# A nanobody against a Micrococcales alpha/beta hydrolase

A phenylalanine flanked by prolines and glycine marks a surface loop of the target, an alpha/beta hydrolase from Micrococcales. Beside this loop lie helices bearing both charged and hydrophobic side chains. All structures and binding effects described here are model predictions, and experiments might disagree with them.

Target sequence: MLPTASSEAPMHVVVVPGINGSDADHWQSHWERSSTDWKRIAPASWDQPEVDDWVAALDAAVGDTKPVLVTHSLGCLVAAQWSLANAGRVAGLFLVAVPDPFGPNYPESGPRFGDDLYGRIPIPTVLATSRNDPYCTPERSREFADTWGASQIDIGPRGHINSASGLADWQEGRNLLTAFAAGLSVQG

Starting nanobody: QVQLVETGGGLVQAGGSLRLSCVASGGISSIAALGWFRQAPGKERDFVAGIYLQYGSIYYQDSVKGRFTISRDNAKNTVYLQMNSLKPEDTAVYYCKATMPIPGGPFGGYIVWGRGTLVTVSS

Structure prediction before any mutation:
Amino acid sequence: MLPTASSEAPMHVVVVPGINGSDADHWQSHWERSSTDWKRIAPASWDQPEVDDWVAALDAAVGDTKPVLVTHSLGCLVAAQWSLANAGRVAGLFLVAVPDPFGPNYPESGPRFGDDLYGRIPIPTVLATSRNDPYCTPERSREFADTWGASQIDIGPRGHINSASGLADWQEGRNLLTAFAAGLSVQG
Amino acid sequence: QVQLVETGGGLVQAGGSLRLSCVASGGISSIAALGWFRQAPGKERDFVAGIYLQYGSIYYQDSVKGRFTISRDNAKNTVYLQMNSLKPEDTAVYYCKATMPIPGGPFGGYIVWGRGTLVTVSS
Repeated sequence: MLPTASSEAPMHVVVVPGINGSDADHWQSHWERSSTDWKRIAPASWDQPEVDDWVAALDAAVGDTKPVLVTHSLGCLVAAQWSLANAGRVAGLFLVAVPDPFGPNYPESGPRFGDDLYGRIPIPTVLATSRNDPYCTPERSREFADTWGASQIDIGPRGHINSASGLADWQEGRNLLTAFAAGLSVQG
Repeated sequence: QVQLVETGGGLVQAGGSLRLSCVASGGISSIAALGWFRQAPGKERDFVAGIYLQYGSIYYQDSVKGRFTISRDNAKNTVYLQMNSLKPEDTAVYYCKATMPIPGGPFGGYIVWGRGTLVTVSS
């Protein structure tokens, strides 16, 4: 809508990091600092995550804002679980680098998930994956995408898509989020 | 029901080698993924090396890359961890972990741990 002074309301975002949180060099942190109406979940513990705690932290951060969830690693699983029960309260899921909770290297401090992750998420969902992610094979990522009804996007060999991946503000990923968010406005 | 038994631990001098075995009594064909973890005294259990048995993908912790090799022998229902160039920092109880799938999708399943085998690397 070109004629309006504001063609759209600001997009609300809830940032959902993985285990140990996202440090200052993480792309989530870069995006958060350069944005307005972004909020990060505040669980009781970053290094000893409990599903109920993180789900409650996500629920509190979402409030009534109907945000896009921008998630990484463990945060993908938490957001998927919460959204299967709360789909009407979010606009879309932007999931990055889902870890396989049954993979051989899933950390012992990582919480266990079960049938609560099974099902189609009835809102627009993108799963961005790295071809060489040590925590999830391309085959397992496809299974998660199929299970959730997510559109899978391969972003190349970017490791776990974290601070060690050397992405800084990850402009390519930000462009993906922008395109995804534009699609949500049209589906309105 | 799969049970996992680790063997091959022991005392070795720095620079030496050991081969750990994880024998799956219920058969290896039912296992989706198998990982080696280690726990040093007073520390959390840390990932060492792992294999997706269905897909063949192998992963190593950075500190063991080039020194440790994971392999398998399907006929013996065994996954091995060959540990070369051992350092005192490798001293730990080594555990194998199996991910057991169940019908119902990619999230249905359970974890089986072995009892562990002690590796002591002396300087």

Numbering is sequential along each chain and follows no antibody scheme. Initially, the binder's A33, F47, Y52 and T99 gather around the target's D100–N105 loop, while its P106 and F107 lie against the helices. Each candidate is compared with the baseline, the best design so far.

## 1. Y52D, T99V and P106I

Together, these replacements are predicted to weaken binding. In the baseline, Y52 of CDR2 hydrogen-bonds to the target's D100 and rests on G103, P104 and T137. In CDR3, T99 hydrogen-bonds to the backbone of target F102, and P106 lies against target E143, F144 and T147. Aspartate could repel D100, and valine lacks threonine's hydroxyl, but the candidate has no reliable pose and no single replacement can be blamed.

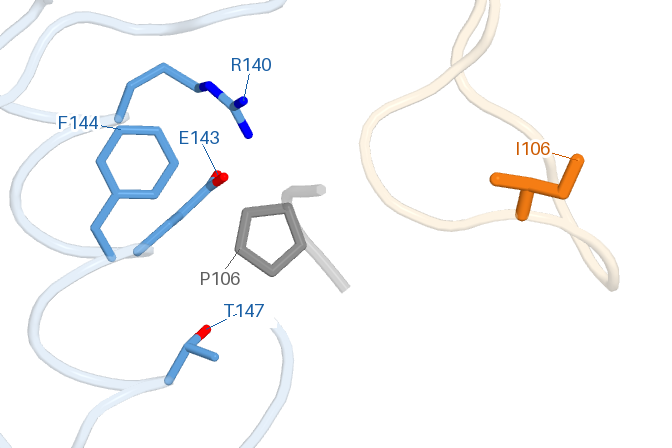
P106I, with the variant laid onto the earlier pose, showing the old side chain in gray, the new in orange, and target R140, E143, F144 and T147 in blue. These views use one predicted model apiece and draw its polar contacts as dashes; some don't hold up in repeat predictions, and the text doesn't count them.

## 2. G104R

G104R is expected to leave binding about the same. This CDR3 glycine only grazes the target's Y118, and arginine only grazes its D115. No salt bridge forms, suggesting a peripheral position with room to spare. Glycine stays.

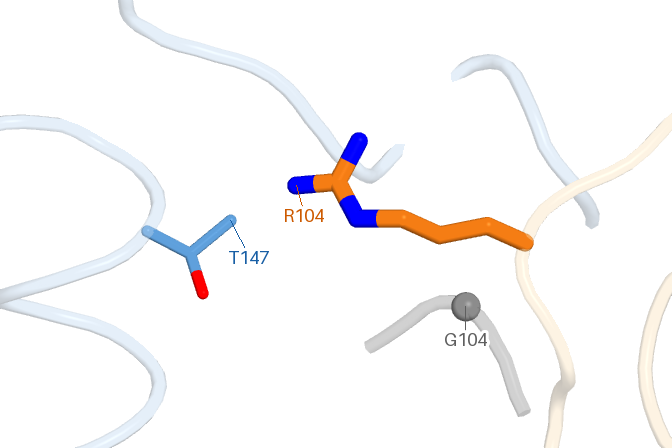
G104R near target T147.

## 3. Y52N, Y55W and T99N

This combination is expected to hurt binding. Besides altering the binder's loop contacts at 52 and 99, it replaces Y55 of CDR2, which lies along the target's E139 and R140 and hydrogen-bonds to E143. The candidate's placement is uncertain, and the three effects cannot be separated.

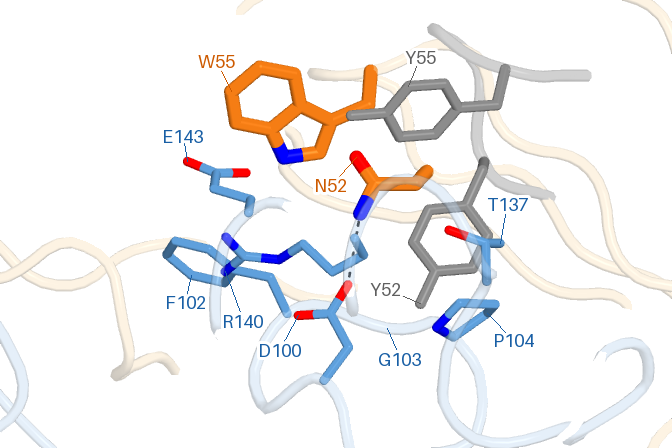
Y52N and Y55W with target D100, F102, G103, P104, T137, R140 and E143.

## 4. Y55S

Alone, Y55S is predicted to diminish binding. Serine keeps a hydroxyl but is probably too short to cover the target's E139 and R140 or reach E143. No dependable pose emerges to confirm this.

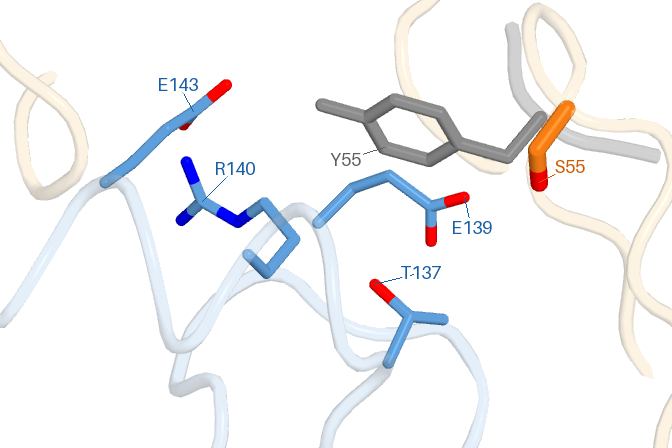
Y55S beside target T137, E139, R140 and E143.

## 5. Y52R, S57N and G104R

Binding is predicted to weaken with these replacements, and the model cannot settle on a complex. The binder's S57 only brushes target T137, and G104R was neutral alone. Suspicion therefore falls on Y52R: arginine could pair with target D100, but may fit poorly where a ring lay against G103 and P104.

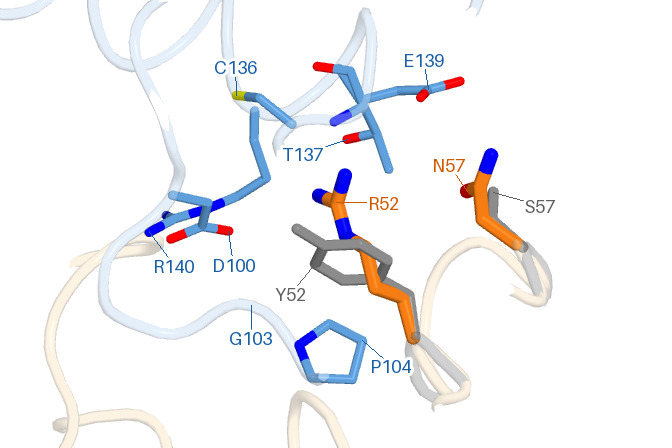
Y52R and S57N, overlaid on the earlier pose, near target D100, G103, P104, T137 and R140.

## 6. Y59D

Y59D leaves predicted binding essentially unchanged. Like the tyrosine it replaces in CDR2, aspartate packs against the target's P134, and it adds a hydrogen bond to target N105. That bond may merely offset the smaller surface and the cost of desolvating a charge. The baseline keeps tyrosine.

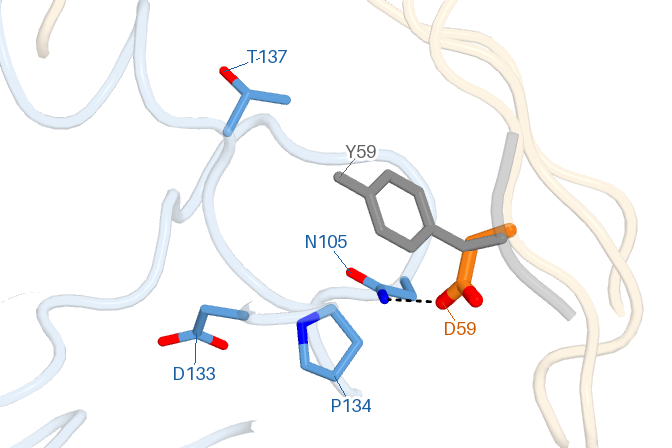
Y59D with target N105, D133, P134 and T137.

## 7. A33V, Y55F and Y59F

These replacements are expected to hurt binding, and they yield no trustworthy pose. The binder's A33, in CDR1, sits against target P104, where a branched valine might be crowded. Both phenylalanines keep their rings but lose hydroxyls, including the one bonded to target E143. Which change matters is unresolved.

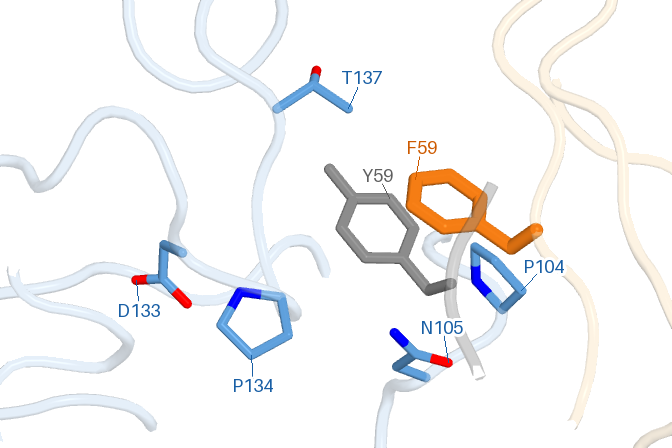
Y59F near target P104, N105, D133, P134 and T137.

## 8. Y52F, P106V and G109N

The candidate is predicted to diminish binding. Phenylalanine cannot make Y52's hydrogen bond to target D100, valine relaxes proline's constraint on CDR3, and asparagine adds bulk where the binder's G109 skims target F102. Without a credible pose, each remains only a possible cause.

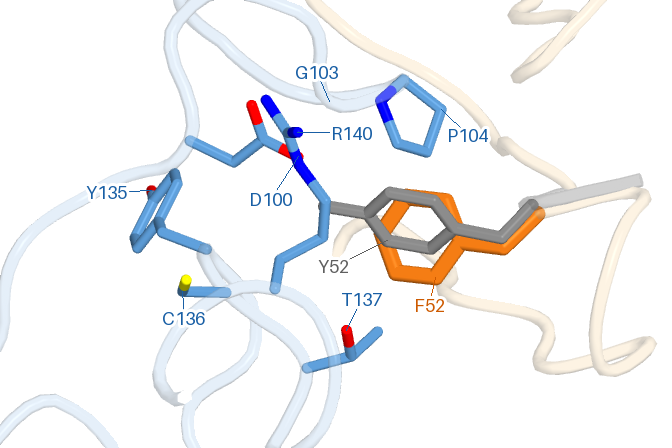
Y52F, superimposed on the earlier pose, with target D100, G103, P104, T137 and R140.

## 9. Y110L

Y110L is predicted to weaken binding. This CDR3 tyrosine hardly meets the target's F102, so its contacts do not explain the result, and the leucine variant cannot be placed reliably. The ring may help shape CDR3 itself.

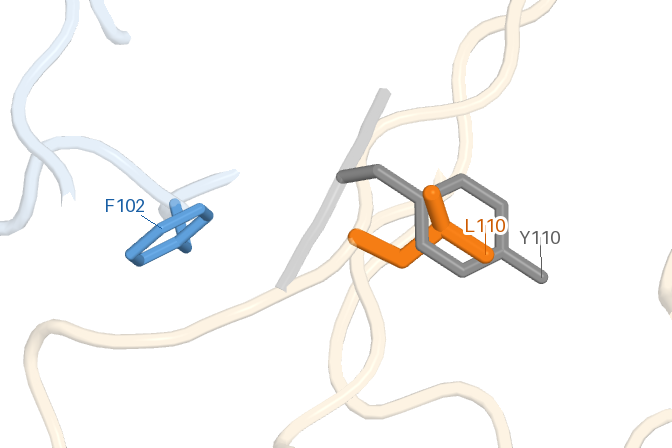
Y110L beside target F102.

## 10. Y59G

Removing the side chain through Y59G is expected to hurt binding, and leaves the pose uncertain. Tyrosine and aspartate both rest on the target's P134, whereas glycine offers nothing to pack there and may loosen the backbone. The position seems to need a side chain, though not necessarily a ring.

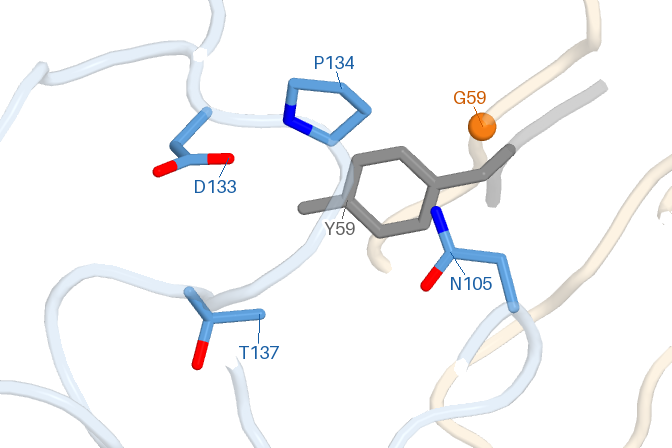
Y59G with target N105, D133, P134 and T137.

## 11. Y52N

Y52N by itself is predicted to diminish binding. Asparagine can donate a hydrogen bond, but probably cannot both reach the target's D100 and cover G103, P104 and T137. The complex is poorly defined. This replacement could suffice to explain candidate 3.

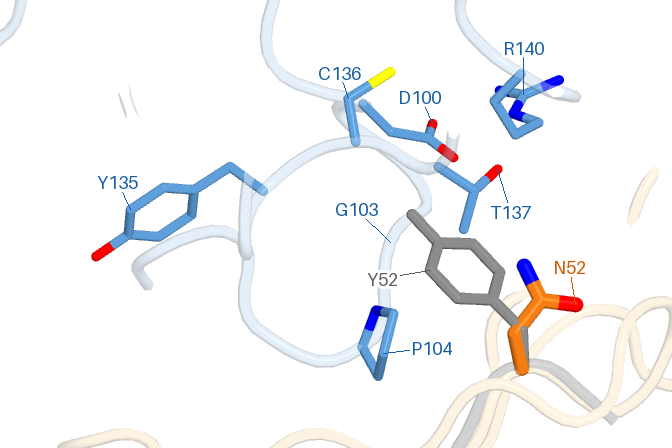
Y52N, laid onto the earlier pose, near target D100, G103, P104 and T137.

## 12. Y52S

With Y52S, binding is predicted to weaken, and no convincing pose is found. Serine supplies a hydroxyl without the ring that carries it toward target D100. As with asparagine, polarity alone appears insufficient.

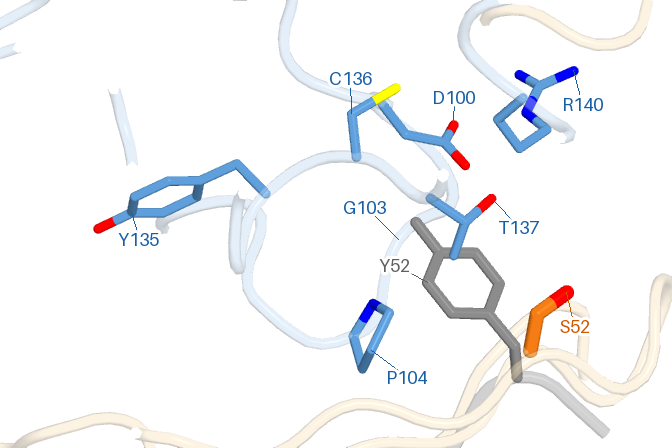
Y52S with target D100, G103, P104 and T137.

## 13. A33S

A33S is predicted to boost binding greatly. Serine keeps alanine's contact with the target's P104 and adds a hydrogen bond to the backbone of F102. The binder's A32 and P101 now also pack against F102, suggesting that a small polar group seats the loop more snugly.

The binder's Y55 loses its hydrogen bond to target E143, so that bond appears dispensable here. This candidate becomes the baseline.

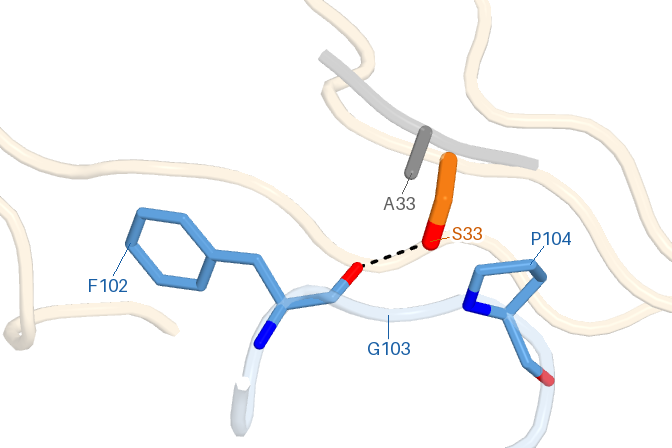
A33S against target F102, G103 and P104.

## 14. A32D, Y52W and G108W

This set is expected to hurt binding severely. Aspartate puts a charge where the binder's A32 meets the target's nonpolar F102. Tryptophans replace Y52, with its bond to target D100, and G108, which lightly touches target F102, F113 and G114. Crowding and charge burial are both plausible, but no firm pose distinguishes them. The A33S baseline stands.

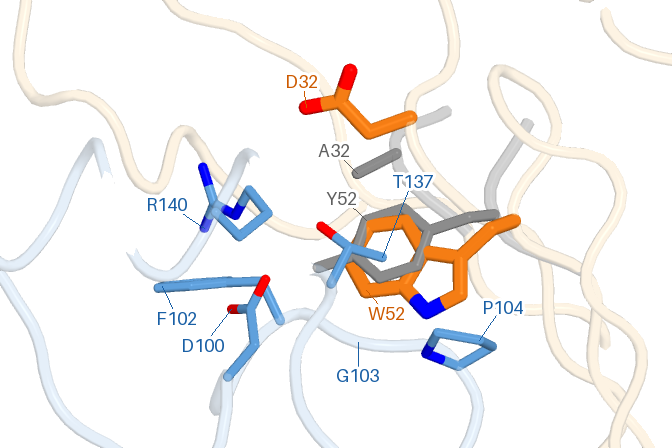
Y52W and A32D with target D100, F102, G103, P104, T137 and R140.

## 15. P106I

On the A33S baseline, P106I is predicted to strengthen binding substantially. The binder's proline at this stage packs against target Y118 and makes a backbone hydrogen bond to R140. Isoleucine keeps that bond, adds a backbone bond to target D115, and packs against F144, while the binder's F107 loses contact with target T147.

Unlike proline, isoleucine has a backbone NH, and its branched hydrocarbon suits an aromatic neighbor; either may contribute. In candidate 1, its companions or the absence of S33 may have masked this benefit. P106I is carried forward.

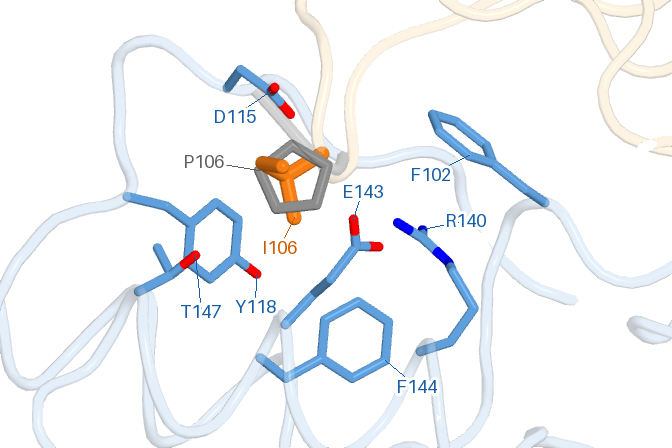
P106I among target F102, D115, Y118, R140, E143, F144 and T147.

## 16. Q54R, G109A and I111D

These replacements are expected to help binding. In CDR3, the binder's I111 only brushed target R112, whereas D111 forms a salt bridge with it. A109 packs against target F102, which glycine merely skimmed. Neither glutamine nor arginine at CDR2 position 54 makes a lasting target contact.

The binder's K97 also comes near target R112, a like-charge pairing that D111 may soften. The gain belongs to the set, since no replacement is tested alone, and all three are kept.

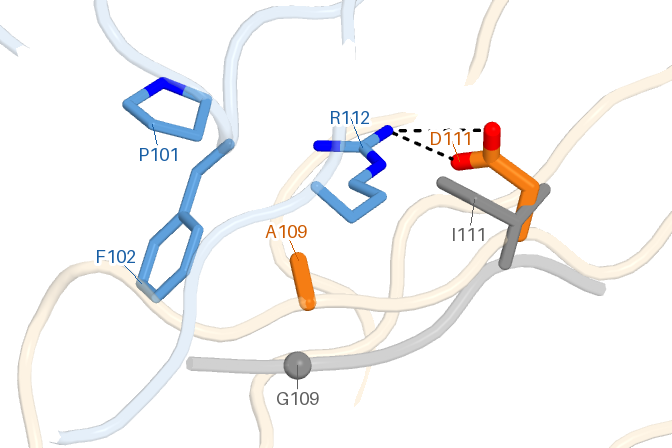
G109A and I111D with target P101, F102 and R112.

## The resulting design

The best design combines A33S, Q54R, P106I, G109A and I111D. It is predicted to bind far more strongly than the starting nanobody, with a confidently modelled interface.

Final sequence: QVQLVETGGGLVQAGGSLRLSCVASGGISSIASLGWFRQAPGKERDFVAGIYLRYGSIYYQDSVKGRFTISRDNAKNTVYLQMNSLKPEDTAVYYCKATMPIPGGIFGAYDVWGRGTLVTVSS

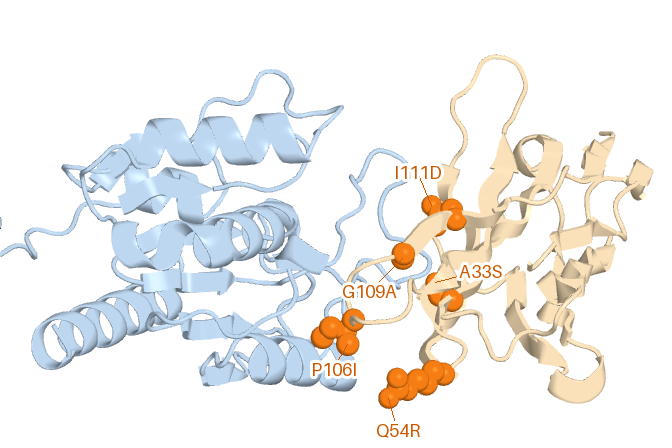
The final complex, with the target pale blue, the binder pale orange, and side chains that differ from the start as orange spheres.

## What this target asks of a binder

The predictions favor enclosing the target's F102 with compact side chains, here the binder's A32, T99, P101 and A109, while a serine at 33 hydrogen-bonds to its backbone. The binder's Y52 and F47 cover target P104, and Y52 also bonds to D100. Elsewhere in CDR2, they favor a large side chain at 55, along target E139 and R140, and one at 59 that reaches target P134.

Against the helices, the favored groups are hydrophobic: isoleucine at binder position 106 on target F144, and the binder's F107, never varied, among target L77, L117, Y118, F144 and W148. At the edge, complementary charges pair the binder's D111 with target R112 and its R45 with target E108.

The predictions disfavor small polar residues at binder position 52, serine at 55, glycine at 59 and leucine at 110. Added bulk or charge around target F102 also looks risky, although that evidence comes only from combined replacements.